# Fitting a minibinder to the microcompartment protein CcmK/EutM

The starting design is a helical minibinder of 93 residues that rests its first and third helices against CcmK/EutM, a microcompartment protein from Actinomycetes.

Target sequence: MMLARVTGRVWHERAVGNLDQRRLVTLQPVGETTTYVAVDLIDVSAPDLVVVAQDEAAQAAVGGDAAGIDLAVVGLVAGADAVEV

Starting design: SEEERAAEAAAEQEQIRQIQAILKTLDKKLNKLLRLVKKKKGSRGSKELTEEIKNTIDDLKKLIEVIKKVAGPDLANLAKIFEKIIKKVEDKL

Predicted complex (target, then binder):
């Protein structure tokens, strides 16, 4: 697992495959410059600080047909700022 | 005010460092658990191996409680997800 910043969302131009039914976000791990794509399980947005599950942990978190999923957002560290909704 | 934002940024940086250290330990313990479970699947059923798996599960449960304390209630989903993973491993013991 890793701690990362949400940098944006992945936009879909059309409905294609299993990934089209899921929210996707872009992430930058804390201390890294690489951008990753992950399934968003908890409805996060930039610049949220999030916990990202990897591989088997990500598939367990997604549940159901999780084939091909290797990253999933599973926790929000700074969500307290959004609580007043 | 700029002073309030600077204080919030400094507090966030400290929280990030604490969470990163805890996640690093969580990864080590989780990887250890997965190795031990794979080893047990080789049908040895060693009492020592089973006890080591149980001790590793207990360490992970304690670490999840520390995460809840340090990162606040907003990581409740993380705790639920890991409790499900741990339960799945326990059910296969």
């Amino acid at each position: 697992m890793m701690l990362a910043r949400v940098t944006g969302r992945v936009w879909h131009e059309r409905a294609v495959g299993n990934l089209d039914q899921r929210r996707l976000v872009t992430l930058q791990p804390v201390g890294e410059t690489t951008t990753y794509v992950a399934v968003d399980l908890i409805d996060v947005s930039a610049p949220d600080l999030v916990v990202v599950a990897q591989d088997e942990a990500a598939q367990a978190a997604v549940g159901g047909d999780a084939a091909g999923i290797d990253l999933a957002v599973v926790g929000l560290v700074a969500g307290a700022d959004a609580v007043e909704v | 005010s700029e002073e309030e934002r600077a204080a919030e940024a400094a507090a966030e940086q400290e929280q990030i460092r604490q969470i990163q250290a805890i996640l690093k330990t969580l990864d080590k313990k989780l990887n250890k658990l997965l190795r031990l479970v794979k080893k047990k699947k080789g049908s040895r059923g060693s009492k020592e191996l089973t006890e080591e798996i149980k001790n590793t599960i207990d360490d992970l449960k304690k670490l999840i409680e520390v995460i809840k304390k340090v990162a606040g209630p907003d990581l409740a989903n993380l705790a639920k997800i890991f409790e499900k993973i741990i339960k799945k491993v326990e059910d296969k013991l």

On helix 1, binder I19, Q20 and L23 gather around target L3, while L26 and D27 meet target M1. On helix 3, binder L78 and I81 lie against target V74, and the preceding loop places L75 on target V77. All structures and binding changes described here are computed by a model, not measured.

## The two contact helices

The first variant changes D to W at position 27 and L to R at position 34, and is a poorer predicted binder than the start. Binder D27 hydrogen-bonds to the backbone of target M1, and L34 grazes target E56. The variant has no reliable pose, but a bulky tryptophan could plausibly disrupt that bond.

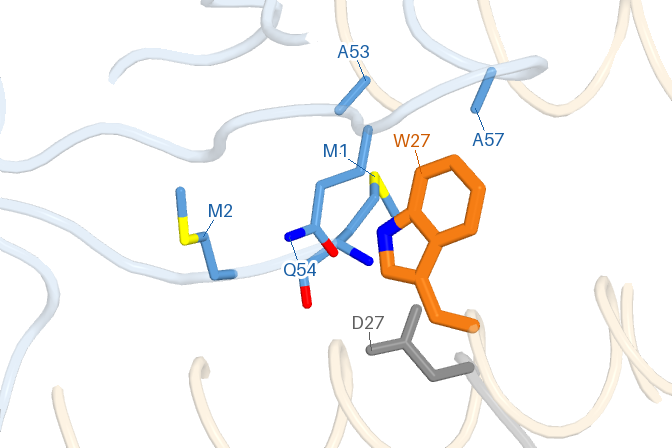
D to W at position 27, overlaid on the earlier pose near target M1 and Q54, with the old side chain gray, the new one orange and target residues blue. Here and below, any dashes link polar atoms that lie close in one sampled model; the text goes by what most predictions agree on, which may be fewer bonds.

Changing E to S at position 12 and N to E at position 77 is predicted to impair binding. Binder E12 has no steady partner, whereas N77 touches target I42. A charge beside that nonpolar residue may be costly, though the model offers no dependable pose to check.

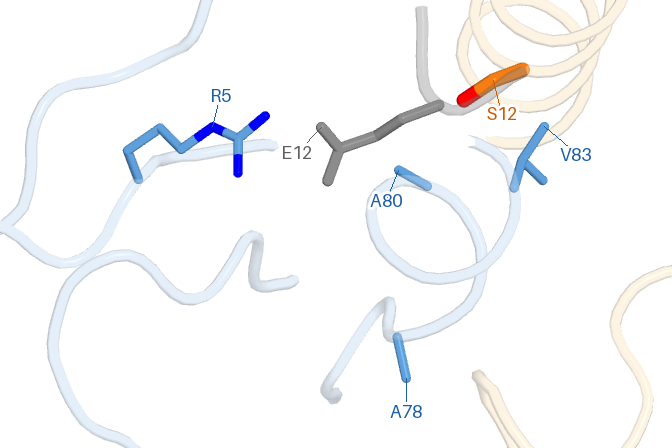
E to S at position 12, near target R5, A80 and V83.

The mutation I to Y at position 81 is predicted to be harmless. Tyrosine keeps the contacts with target A61 and V74, reaches M1 and hydrogen-bonds to the backbone of A57. The site seems to have room for a ring without rewarding it, and the start remains the running best.

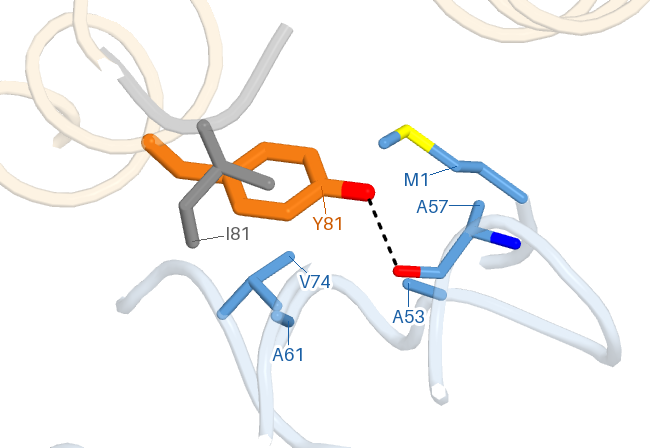
I to Y at position 81, among target M1, A57, A61 and V74.

Combining L to G at position 34, L to E at position 78 and F to Y at position 82 is predicted to be harmful. No trustworthy pose emerges. Glycine tends to destabilize helices, glutamate brings charge to target V74, and tyrosine adds a hydroxyl near target M1, so any could contribute.

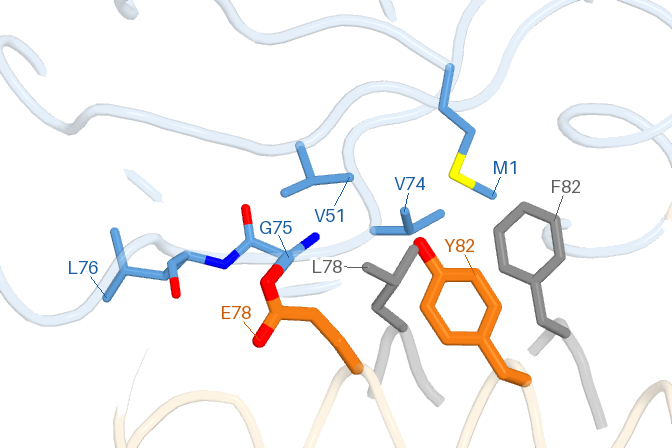
L to E at position 78 and F to Y at position 82, near target M1, V51 and V74.

A variant with I to Q at position 19, Q to E at position 20 and L to I at position 78 is a poorer predicted binder. The original residues cover target L3, V77 and V74. The new pose is uncertain, but added polarity around L3 may weaken the hydrophobic packing.

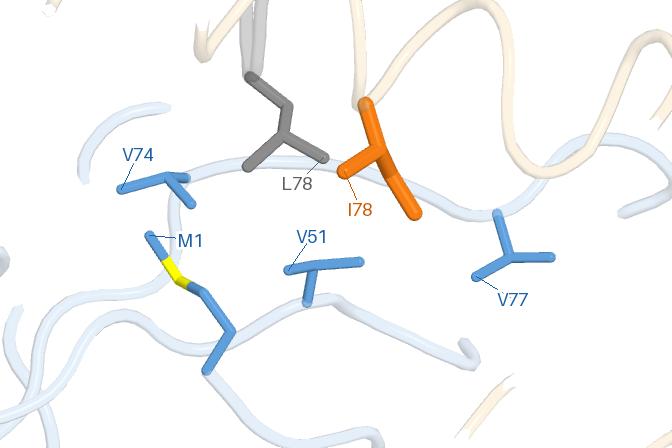
L to I at position 78, near target V51, V74 and V77.

Changing L to F at position 34, A to R at position 71 and F to M at position 82 is predicted to improve binding, giving a new running best. Binder F34 settles against target E56 and A57, M82 only brushes target M1, and position 71 still has no steady partner. Binder D74 also gains a backbone hydrogen bond with target L76. The individual mutations' shares are unknown.

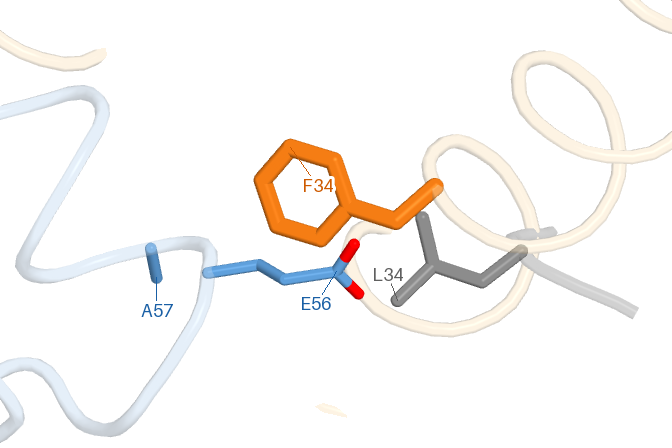
L to F at position 34, beside target E56 and A57.

## Around the target's N-terminus and helix

Pairing L to M at position 30 with F to L at position 34 is predicted to impair binding. Binder L30 lightly touches target M1 and A57, next to where F34 rests. Disturbing both neighbors may spoil their fit, but no convincing pose shows how.

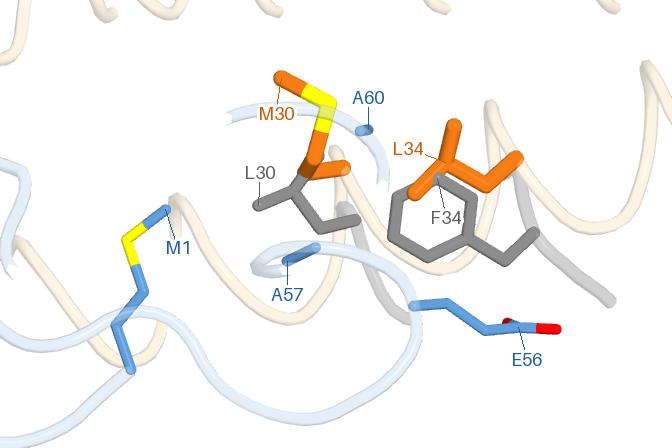
L to M at position 30 and F to L at position 34, near target M1, E56 and A57.

With D to N at position 27 and I to Y at position 81, the design is a better predicted binder, and both mutations are kept. Asparagine preserves the bond to the backbone of target M1, and tyrosine still covers target A61 and V74. Binder E12 gains a salt bridge with target R5. Since Y81 alone made little difference earlier, removing the charge at position 27 may be what helps, although this variant does not isolate it.

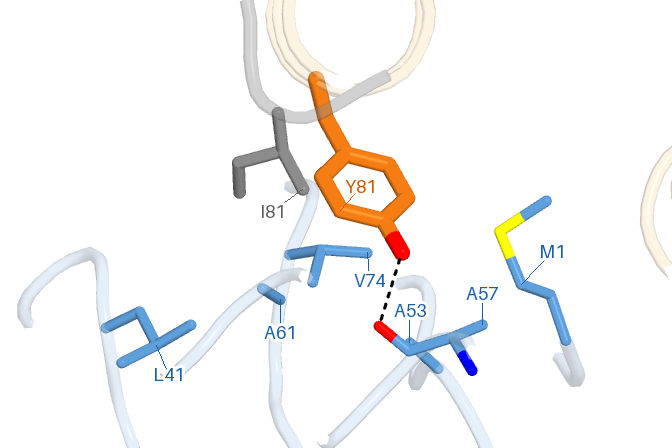
I to Y at position 81, near target A57, A61 and V74.

## The edges of the target's sheet

The mutation N to F at position 77 is predicted to be neutral and is not kept. Asparagine touches target G75, and the ring extends this to V51 and L76. However, the binder shifts, losing the salt bridge to target R5 and Y81's contact with target A61, so gains and losses may cancel.

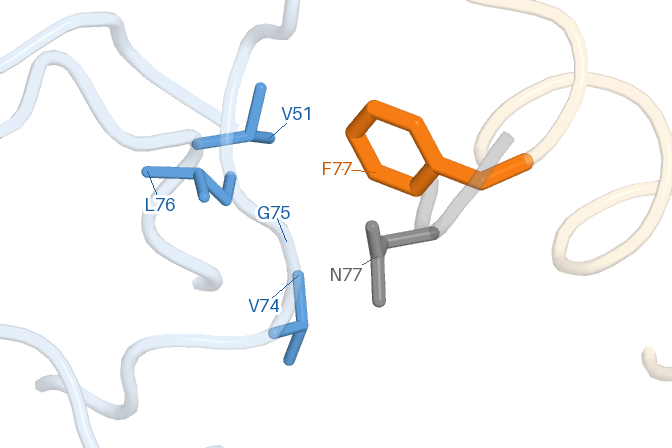
N to F at position 77, beside target V51, G75 and L76.

Shortening E to D at position 12 is predicted to be harmful. The salt bridge with target R5 disappears, and aspartate merely skims target A82. As the pose moves, binder I16 trades target L3 for V83. The shorter acid apparently keeps its charge without finding a partner.

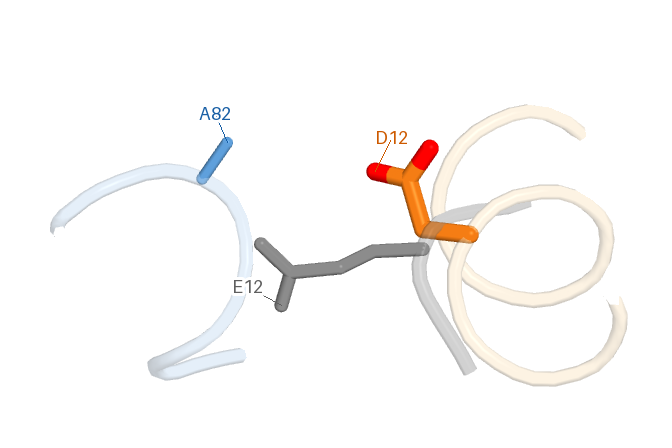
E to D at position 12, near target A82, with the earlier binder overlaid on the new pose.

## Backbone hydrogen bonds

Replacing N with R at position 27 gives a much poorer predicted binder, with no reliable pose. Asparagine both packs against target M1 and bonds to its backbone. Arginine is probably too long for this close approach, consistent with the earlier tryptophan variant.

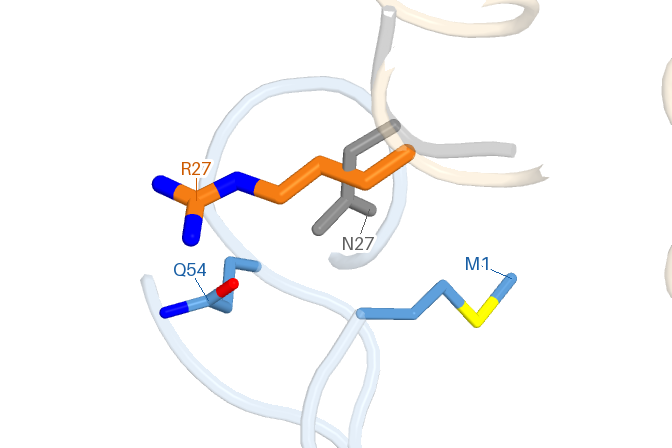
N to R at position 27, near target M1 and Q54.

Changing Y to R at position 81 leaves predicted binding about level, so tyrosine stays. Packing on target A61 and V74 gives way to a hydrogen bond with the backbone of V74, and the binder shifts. This position seems to accept quite different chemistries.

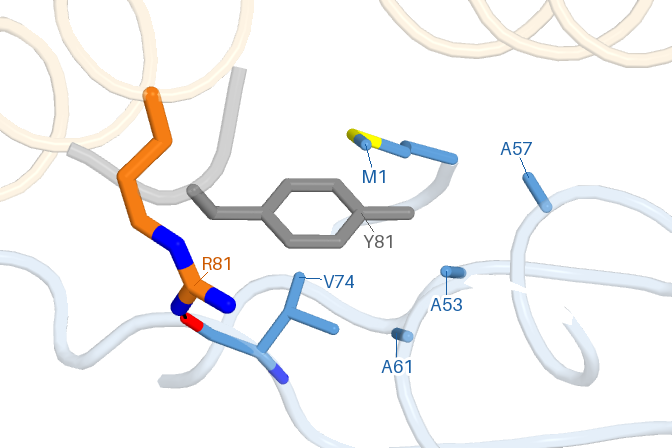
Y to R at position 81, near target A57, A61 and V74.

Together, E to N at position 12 and N to S at position 77 are predicted to be helpful, and the variant becomes the running best. Binder N12 exchanges the salt bridge for a hydrogen bond to the backbone of target A82. Binder S77, where asparagine touched target G75, bonds to the backbone of L76. In the shifted pose, binder Q20 and L23 also bond to the target backbone, at V30 and M1. Small polar groups may suit these exposed stretches, though neither mutation can be credited alone.

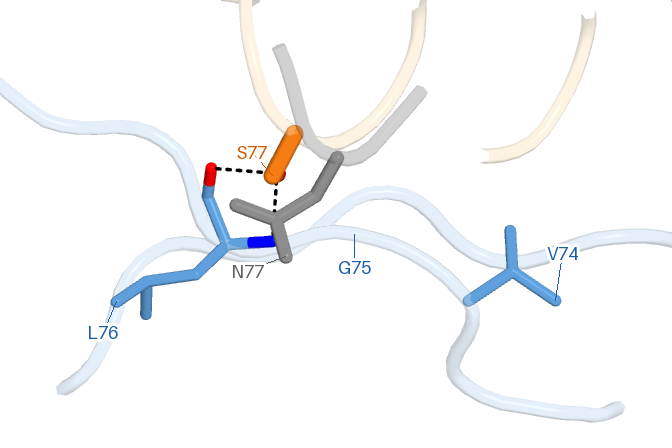
N to S at position 77, beside target V74, G75 and L76.

## Nonpolar contacts and the binder's loop

The mutation M to V at position 82 is predicted to impair binding severely. Methionine only grazes target M1, and valine has no steady contact, a difference too small to explain the result. The pose also moves, pulling binder L26 off target M1 and F34 off target A57 and A60. A longer side chain here may support the binder's own packing.

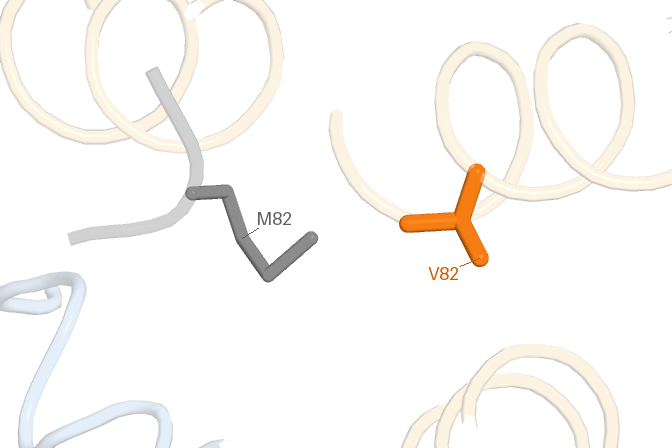
M to V at position 82, with the earlier binder overlaid on the new pose and no target residue close enough to draw.

Changing I to A at position 16, N to E at position 27 and F to V at position 34 yields a far poorer predicted binder, without a credible pose. Binder I16 lies on target V83, N27 bonds to the backbone of target M1 and Q54, and F34 covers target E56, A57 and A60. A longer, charged residue at position 27 is a plausible cause, but the effects cannot be separated.

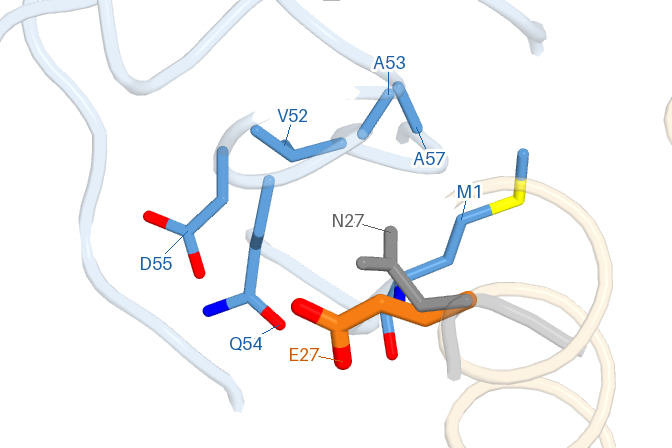
N to E at position 27, overlaid on the earlier pose near target M1, Q54 and D55.

A variant with I to V at position 16, D to N at position 74 and L to V at position 75 is predicted to be very harmful. These binder positions meet target V83, A78 and V77, respectively. The new pose is unresolved, but the shorter valines may fall short of their nonpolar partners.

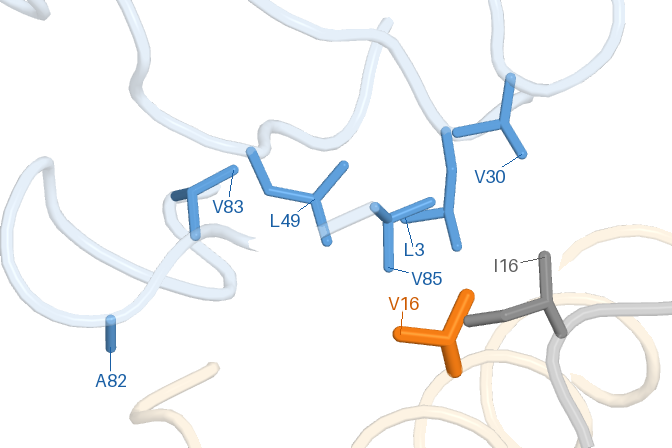
I to V at position 16, near target L3, V30 and V83.

Combining N to Q at position 31, F to M at position 34 and P to K at position 73 is predicted to impair binding sharply. Binder N31 bonds to the backbone of target E56 and A57, beside F34, while P73 skims target V77, A78 and V83. With no dependable pose, misplaced hydrogen bonds and a looser loop both remain possible explanations.

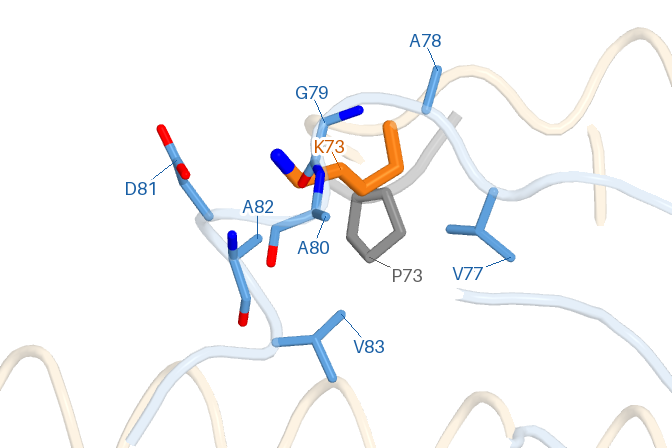
P to K at position 73, overlaid on the earlier pose near target V77, A78 and V83.

Changing L to V at position 75 and L to M at position 78 makes a much poorer predicted binder, again with no settled pose. Binder L75 rests on target V77, and L78 on target M1 and V51. Both replacements are hydrophobic, which suggests that shape matters here as well.

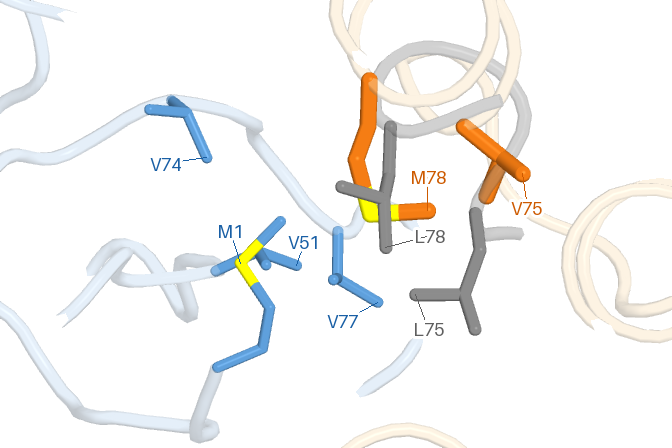
L to V at position 75 and L to M at position 78, near target M1, V51 and V77.

On its own, F to V at position 34 is predicted to improve binding and is kept. Valine retains target E56 and A60 while giving up A57, so added contact does not explain the gain. A compact side chain may simply sit more easily here. The result also points to position 16 or 27 as the trouble in the earlier variant containing V34.

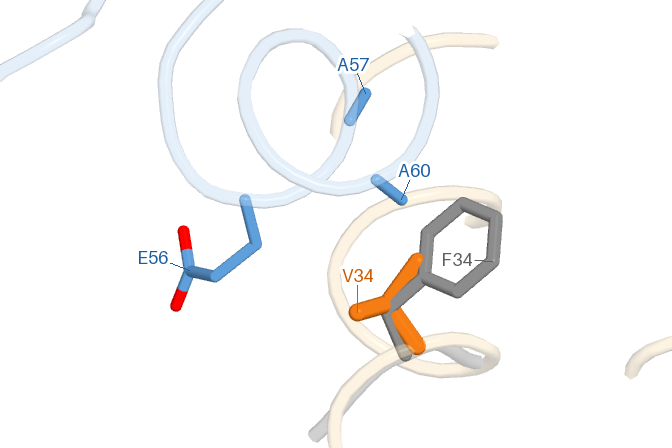
F to V at position 34, beside target E56, A57 and A60.

## What the target favors

This last variant is the overall best, a far better predicted binder than the start, with a confidently modelled interface. It carries N12, N27, V34, R71, S77, Y81 and M82.

Final design: SEEERAAEAAANQEQIRQIQAILKTLNKKLNKLVRLVKKKKGSRGSKELTEEIKNTIDDLKKLIEVIKKVRGPDLASLAKYMEKIIKKVEDKL

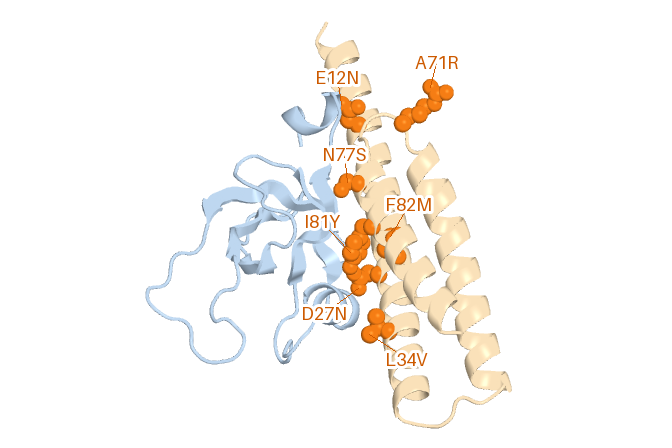
The final complex, with the target pale blue, the binder pale orange and side chains that differ from the start as orange spheres.

The predictions favor hydrophobic cover for target M1, L3, V51 and V77, supplied by binder I16, I19, L23, L26, L75 and L78. Short polar side chains suit the exposed target backbone: binder N27 at M1 and Q54, N31 at E56 and A57, and S77 at L76. Beside the target's helix, valine is preferred to phenylalanine at binder position 34, and neighboring R35 forms a salt bridge with target E56. Binder position 81 tolerates aliphatic, aromatic or basic residues.

The clearest choices to avoid in the binder are arginine at position 27, valine at 82 and aspartate at 12. With less certainty, because those mutations came in groups, the predictions also discourage other large side chains at position 27 and shrinking or replacing the nonpolar residues at 16, 19, 75 and 78.